The target is a phosphoethanolamine N-methyltransferase from Agaricomycetes, or possibly one domain of it: MATEAPPDLASTLSPEELKAIIARGYDTIAPQYLAWSGPRPTTTRAAYVAQLLDLLDPGASILELGCGAGVPTTQTIAAHPKKFHVTGVDISAAQVALAREHIGRGRVAFEHADMAKLHYEEGSFEAVLAFYSIFHLPREEQPAMIGKVVKWLKPGGYLLLNMNTKDEVVHREDWMGAPMFSFGIGVEGNRRAFEEYGKGLKILVDEVAVEKVGRFEETFHWFFAQKE

The starting design is a helical minibinder of 87 residues: LREEVERFFEEVERLGGVAGWQLFQRRAEELRRQIDAAETEEELEAVLAEIEVMMDYLEERNGNPDKLYLLSVLAVEAEEKIEALRQ

Folding the sequences together gives this model.
Amino acid sequence: MATEAPPDLASTLSPEELKAIIARGYDTIAPQYLAWSGPRPTTTRAAYVAQLLDLLDPGASILELGCGAGVPTTQTIAAHPKKFHVTGVDISAAQVALAREHIGRGRVAFEHADMAKLHYEEGSFEAVLAFYSIFHLPREEQPAMIGKVVKWLKPGGYLLLNMNTKDEVVHREDWMGAPMFSFGIGVEGNRRAFEEYGKGLKILVDEVAVEKVGRFEETFHWFFAQKE
Amino acid sequence: LREEVERFFEEVERLGGVAGWQLFQRRAEELRRQIDAAETEEELEAVLAEIEVMMDYLEERNGNPDKLYLLSVLAVEAEEKIEALRQ
């Protein structure tokens, strides 16, 4: 009853090569990826974002890791009455270009970068968000990324992110016309990563959430946490 | 209906890559517009029938699962609108 192919190609590539394929994939599919955003009937992210934004003080600084074209999350934050300051990061130059076009000037800044190589001062952000983006990092980088986020958060600041639920490597030869990789360290792996690299976080939500997507289901592991 | 869907997917496959995906996406967007514009169960049932034939085509050929997911979203939208009209 095996349901997935061995990750042969991924095991022969360096982390840099994997990230290049992922970045180029998103560059290639940027127009069609953006055009698809409307049909997705998921509300889980929107609900968690609303809860987070209610908790934040006006003018709070927010870091979004893997912001894509800024739709809908960055737009929602940028338009919020509390006048948040948002830094959005994406490894795809095409996604960042679209994000800059959509959001315009103001309290939002975008950076084309590999999130795993970012350097921010400790205590720089009241919140760090990462939606559907951590799982594009090689498995061994995902725990370390949590550790970086904890350092970047102010005391009392929040982390909100999701991760894959399976310990696997997924290679899609044709994701909207481009090859793509995603990675998972499993539910227990995610919890261990928070235990080992998330010291100083109070876990508010640790939830495996199932959502219907048409006649199918998607499952993701959500973490909502506060730095003490 | 079946022959039309087969010709459509043959063209999607012939184009391949981004161009093939864009052709598929244009058809999916057109189907969504038909669902949105439909005022009767008969109109919605016709759109749903095409979606089902498209999904069957992909399933029979182990087609791209992301296309199946998208078509399934449209199917549910049509089904939900049918149910709303019955109330």

The site combines the target's helical residues Q32, A35 and W36, nearby R40, a stretch from R172 to G177, and another from V213 to F216. The binder meets it mainly with its second and fourth helices. All structures here are computed models, and every binding outcome is a prediction drawn from them, not a measurement. Each design is compared with the best so far, called the reference, and mutated positions always belong to the binder.

## Design 1: The N-terminus

What happens with L to M at position 1?

Result: The mutation is predicted to strengthen binding. Neither side chain makes lasting contact with the target. Elsewhere, binder W21 loses contact with target W36, and binder R32 comes near the like-charged target R40. These contacts do not explain the gain. The design becomes the reference, and M1 is carried forward.

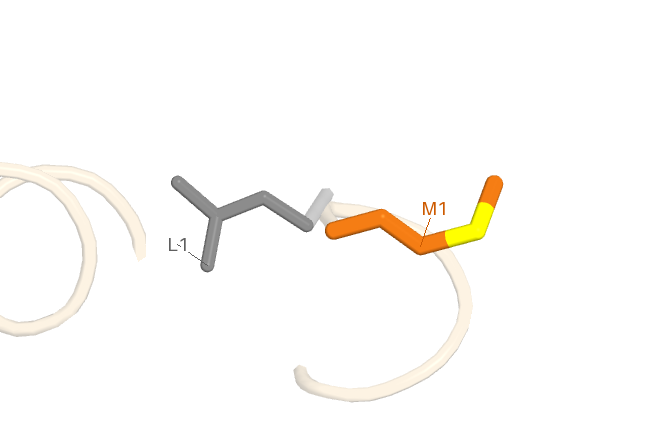
L to M at position 1, with no target residue near enough to draw; close-ups show the old side chain in gray, the new one in orange and target residues in blue. Each close-up shows one of several predicted models, with close polar atoms joined by dashes; the text goes by what most predictions agree on, which may be fewer bonds.

## Design 2: Positions 25 and 69

How does the binder fare with Q to Y at position 25 and Y to K at position 69?

Result: It is predicted to bind more tightly. In the second helix, Q25 touched target Q32 and hydrogen-bonded to its backbone. Y25 gives up that bond but spreads its ring across target Q32, W36 and M176. Binder W21 also gains a hydrogen bond to target D174.

In the fourth helix, Y69 lay against target V213, F216 and E218, hydrogen-bonding to the last. K69 keeps the F216 contact and forms a salt bridge with E218, though its charge sits near target R172. Either mutation could account for the gain, and both enter the reference.

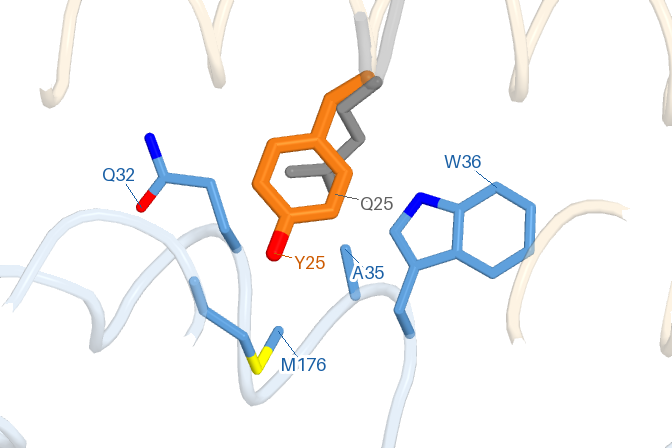
Q to Y at position 25, with target Q32, A35, W36 and M176.

## Design 3: Position 25 alone

What about reverting Y to Q at position 25?

Result: Predicted binding is about the same. Q25 recovers the hydrogen bond to the backbone of target Q32, while the ring's contacts with W36 and M176 disappear. The two arrangements seem to be a fair trade, suggesting that position 69 supplied more of the previous gain. The reference keeps Y25.

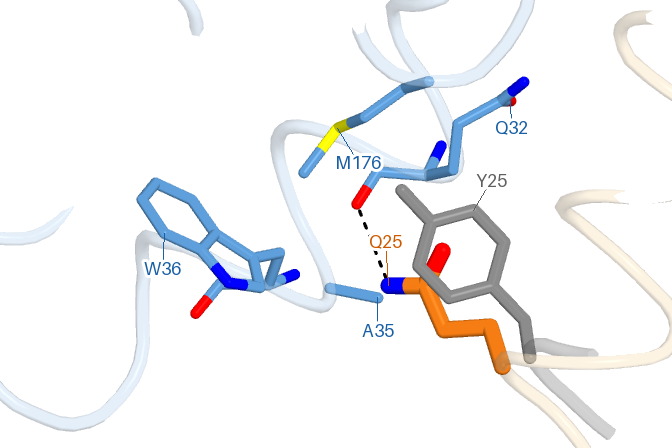
Y to Q at position 25, beside target Q32, A35, W36 and M176.

## Design 4: Positions 69 and 73

What follows from K to R at position 69 and V to L at position 73?

Result: The pair is predicted to weaken binding. R69 preserves the contact with target F216 and the salt bridge to E218. V73 sat among target R40, V213 and G214, whereas L73 touches W36 and V213. Next door, binder S72 loses its hydrogen bond to the backbone of target R215. The longer leucine may keep the helix from settling against this loop, although the arginine could also contribute. Neither mutation is kept.

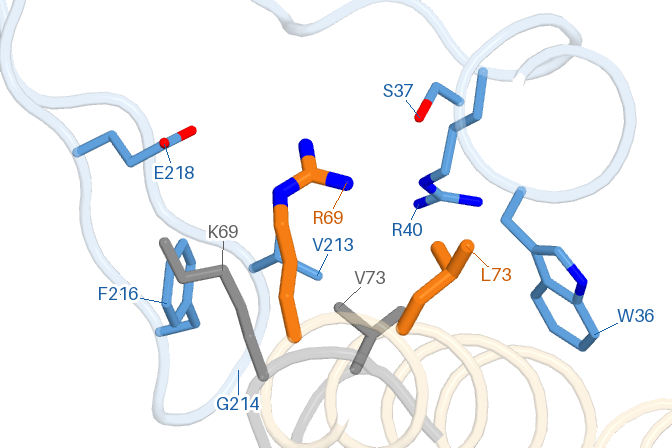
K to R at position 69 and V to L at position 73, with target residues including W36, R40, V213, F216 and E218.

## Design 5: Positions 25 and 79

What is the effect of Y to F at position 25 with E to T at position 79?

Result: This is a predicted loss. F25 touches the same target residues as tyrosine: Q32, W36 and M176. The short, neutral T79, however, cannot replace the glutamate's salt bridge to target R215. That arginine also parts from binder E52 and pairs with D56 and E59 on the third helix. The new pairings apparently do not compensate, making position 79 the likelier cause. The reference stands.

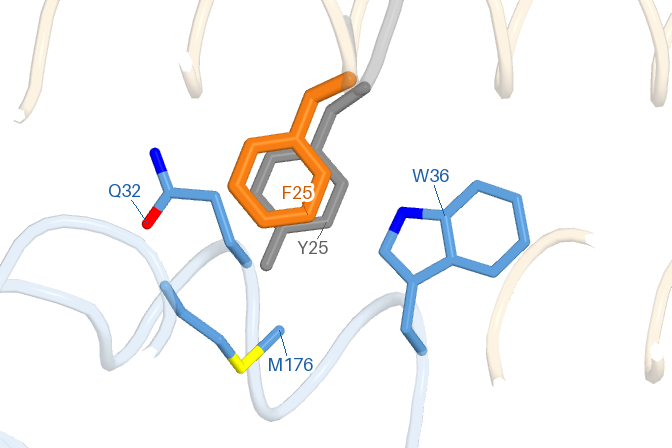
Y to F at position 25, with target Q32, W36 and M176.

## Design 6: Positions 77 and 79

And if E to T at position 79 comes with E to D at position 77?

Result: Again the binder is predicted to bind more weakly. D77, though shorter than glutamate, retains the salt bridge to target R40. T79 again leaves target R215, which switches from binder E52 to D56 and E59. The same rearrangement with a different companion mutation strengthens the case for E79, without isolating it. Both glutamates stay.

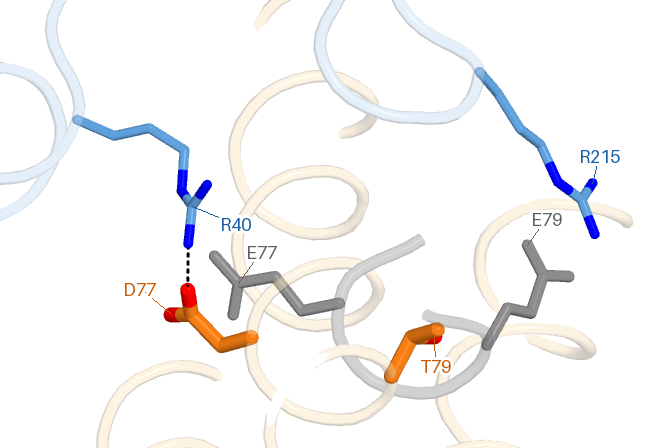
E to D at position 77 and E to T at position 79, with target R40 and R215.

## Design 7: The third helix

Does M to F at position 54 make a difference?

Result: Predicted binding is essentially unchanged. Neither the flexible methionine nor the aromatic ring engages the target consistently, so the interface has little to gain or lose. M54 remains.

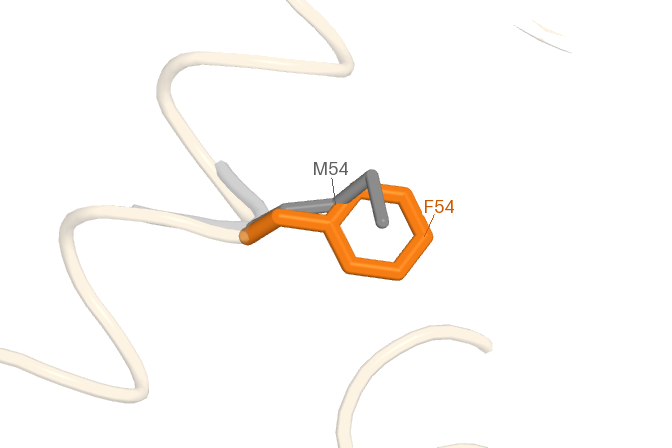
M to F at position 54, with no target residue in drawing range.

## Design 8: Positions 25 and 68

What does Y to Q at position 25 do alongside L to G at position 68?

Result: The predicted loss is large. Q25 touches only target Q32, and G68 loses the leucine's contact with target F216. The binder moves on the site, and its W21 lets go of target D174 and G177.

Because the glutamine alone made little difference, the glycine is the probable culprit. It removes a side chain and makes the backbone more flexible, which may loosen the fourth helix. The design is set aside.

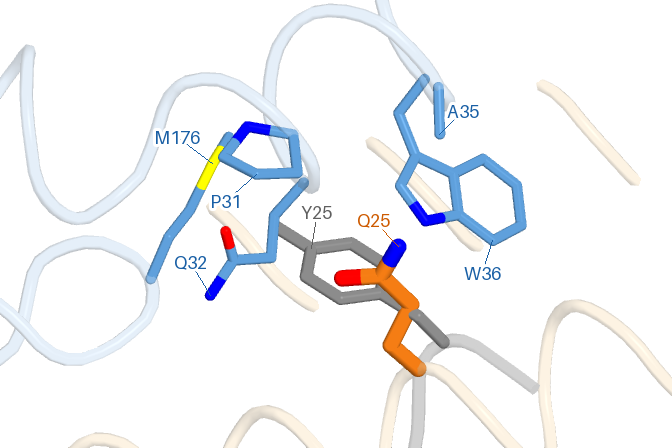
Y to Q at position 25, near target P31, Q32, A35, W36 and M176.

## Design 9: Positions 72 and 77

How do S to K at position 72 and E to R at position 77 play out?

Result: They are predicted to weaken binding sharply. No reliable placement of the binder emerges, so only the old contacts offer clues. S72 nestled against target G214, R215 and F216, hydrogen-bonding to the R215 backbone, and E77 paired with target R40. Lysine may be too long for the serine's space, and both mutations put positive charge near target arginines. Neither is carried forward.

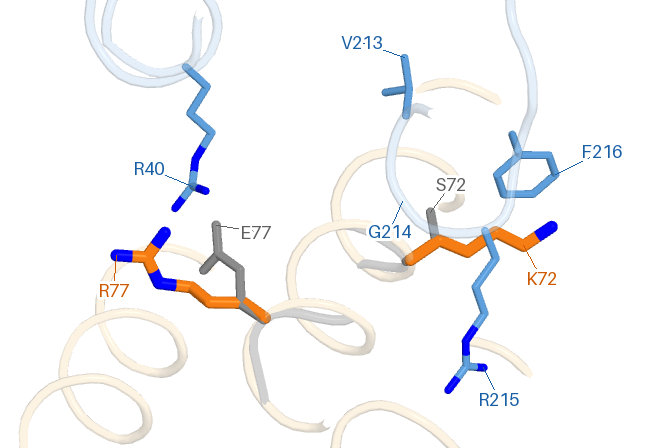
S to K at position 72 and E to R at position 77, laid onto the reference's pose, with target R40 and V213 to F216.

## Design 10: Positions 73 and 77

What comes of V to A at position 73 and E to Q at position 77?

Result: The binder is predicted to bind far more weakly. Where valine reached target R40, V213 and G214, alanine only grazes V213. Neutral Q77 loses the salt bridge to R40, and binder A28 and R32 lose touch with target W36. Reduced packing and lost charge pairing are both plausible causes. The reference keeps V73 and E77.

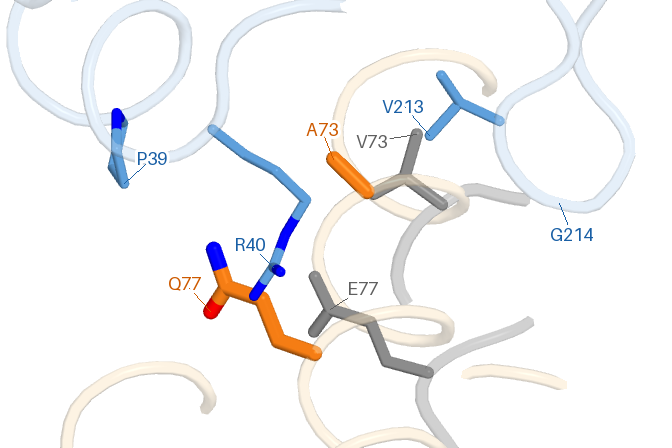
V to A at position 73 and E to Q at position 77, with target P39, R40, V213 and G214.

## Design 11: Positions 68 and 70

What changes with L to N at position 68 and L to M at position 70?

Result: Predicted binding holds roughly level. M70 takes over the leucine's hydrophobic contact with target W36, which binder V73 now touches too. N68 only brushes target F216, so close packing there appears dispensable. That suggests the earlier trouble with glycine had more to do with the backbone. Both leucines stay in the reference.

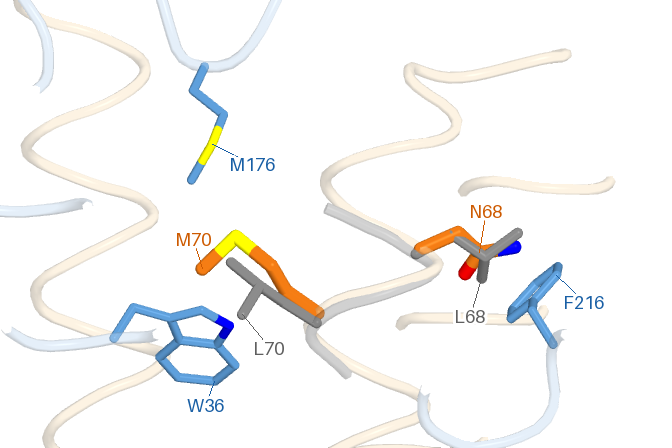
L to M at position 70 and L to N at position 68, with target W36, M176 and F216.

## Design 12: The second helix

What does Q to E at position 34 do?

Result: There is no clear change in predicted binding. This binder position stays clear of the target with either side chain, so the added negative charge finds no partner there. Q34 is retained in the binder.

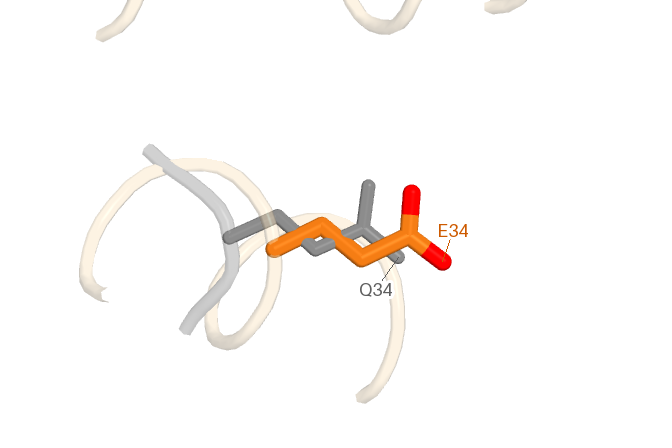
Q to E at position 34, with no target residue close enough to show.

## Design 13: Positions 17 and 48

How about G to K at position 17 and L to V at position 48?

Result: The predictions put this design about even with the reference. In a binder loop, K17 reaches target D174 where glycine made no regular contact, but the opposite charges form no salt bridge. On the third helix, V48 skims target R215 just as leucine did. Both positions look peripheral, and neither mutation is adopted.

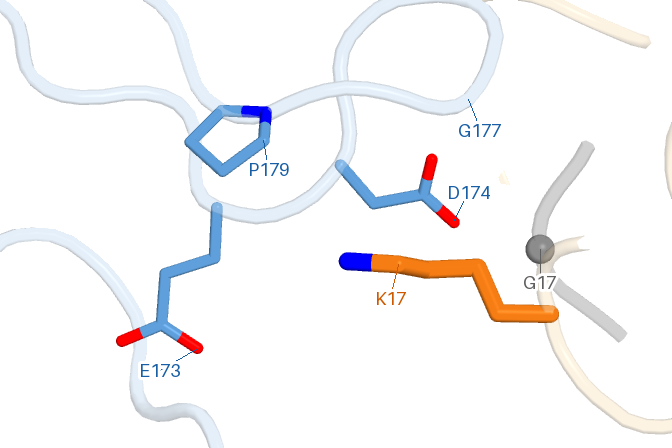
G to K at position 17, with target E173, D174, G177 and P179.

## Design 14: Positions 18 and 69

Where do V to I at position 18 and K to I at position 69 lead?

Result: Together they give a predicted gain. I18, like valine, makes only glancing contact with target G177. I69 keeps the contact with target F216, giving up the salt bridge to E218 but also removing a positive charge near R172. A compact hydrophobic side chain may suit this aromatic neighbor with its mixed surrounding charges, although I18 could share the credit. Both mutations join the reference.

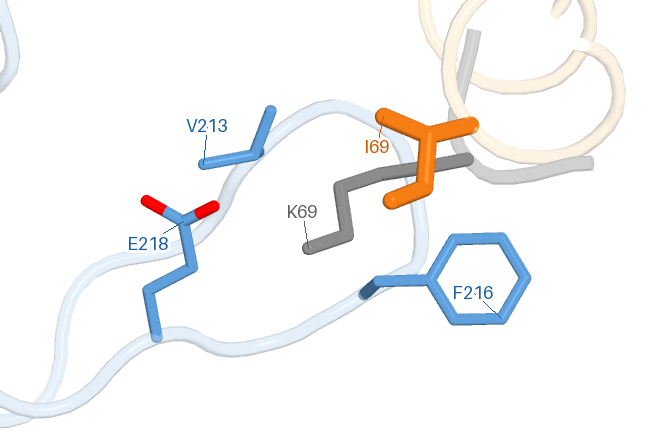
K to I at position 69, with target V213, F216 and E218.

## Design 15: Positions 68 and 77

What happens with L to P at position 68 and E to S at position 77?

Result: A large loss in binding is predicted. P68 still touches target F216, but proline lacks the backbone hydrogen that a helix uses for bonding and may distort it. S77 leaves the glutamate's contact with target R40 and just brushes P39. Binder N64 also loses a hydrogen bond to target D174. Either mutation could be responsible, and neither is kept.

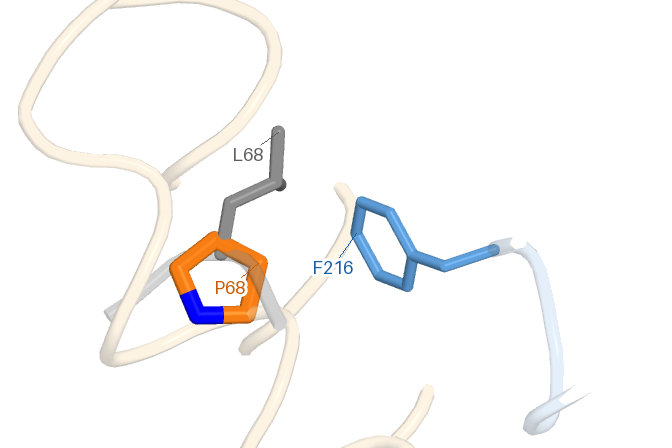
L to P at position 68, next to target F216.

## What this target wants

The best design overall is design 14, which carries M1, I18, Y25 and I69: MREEVERFFEEVERLGGIAGWQLFYRRAEELRRQIDAAETEEELEAVLAEIEVMMDYLEERNGNPDKLILLSVLAVEAEEKIEALRQ

It is predicted to bind far more tightly than the starting design, and its interface is modeled with confidence.

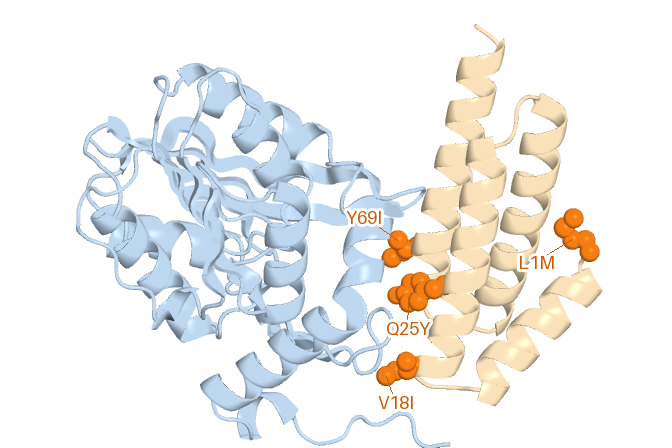
The final complex, with the target in pale blue, the binder in pale orange and side chains that differ from the start as orange spheres.

The predictions favor nonpolar cover for the target's aromatic residues. Target W36 is surrounded by binder Y25, A28, R32, L70 and L74, with glutamine tolerated at 25 and methionine at 70. Target F216 meets binder L68 and I69, the isoleucine being favored over lysine when paired with I18. Beside target V213 to F216, the models favor a small hydrogen-bonding serine at binder position 72 and a valine at 73.

They also favor acidic partners for the target's arginines: binder D66 for R172, E52 and E79 for R215, and E80 for R40, with E77 alongside. Binder W21 and N64 add hydrogen bonds to target D174. Several of these residues were never mutated, so their roles rest on the modeled structure alone.

The predictions argue against glycine or proline at binder position 68, a long positive side chain at 72, resizing V73, and removing the negative charge at 77 or 79. Each was tried together with another mutation, so these cautions remain inferences.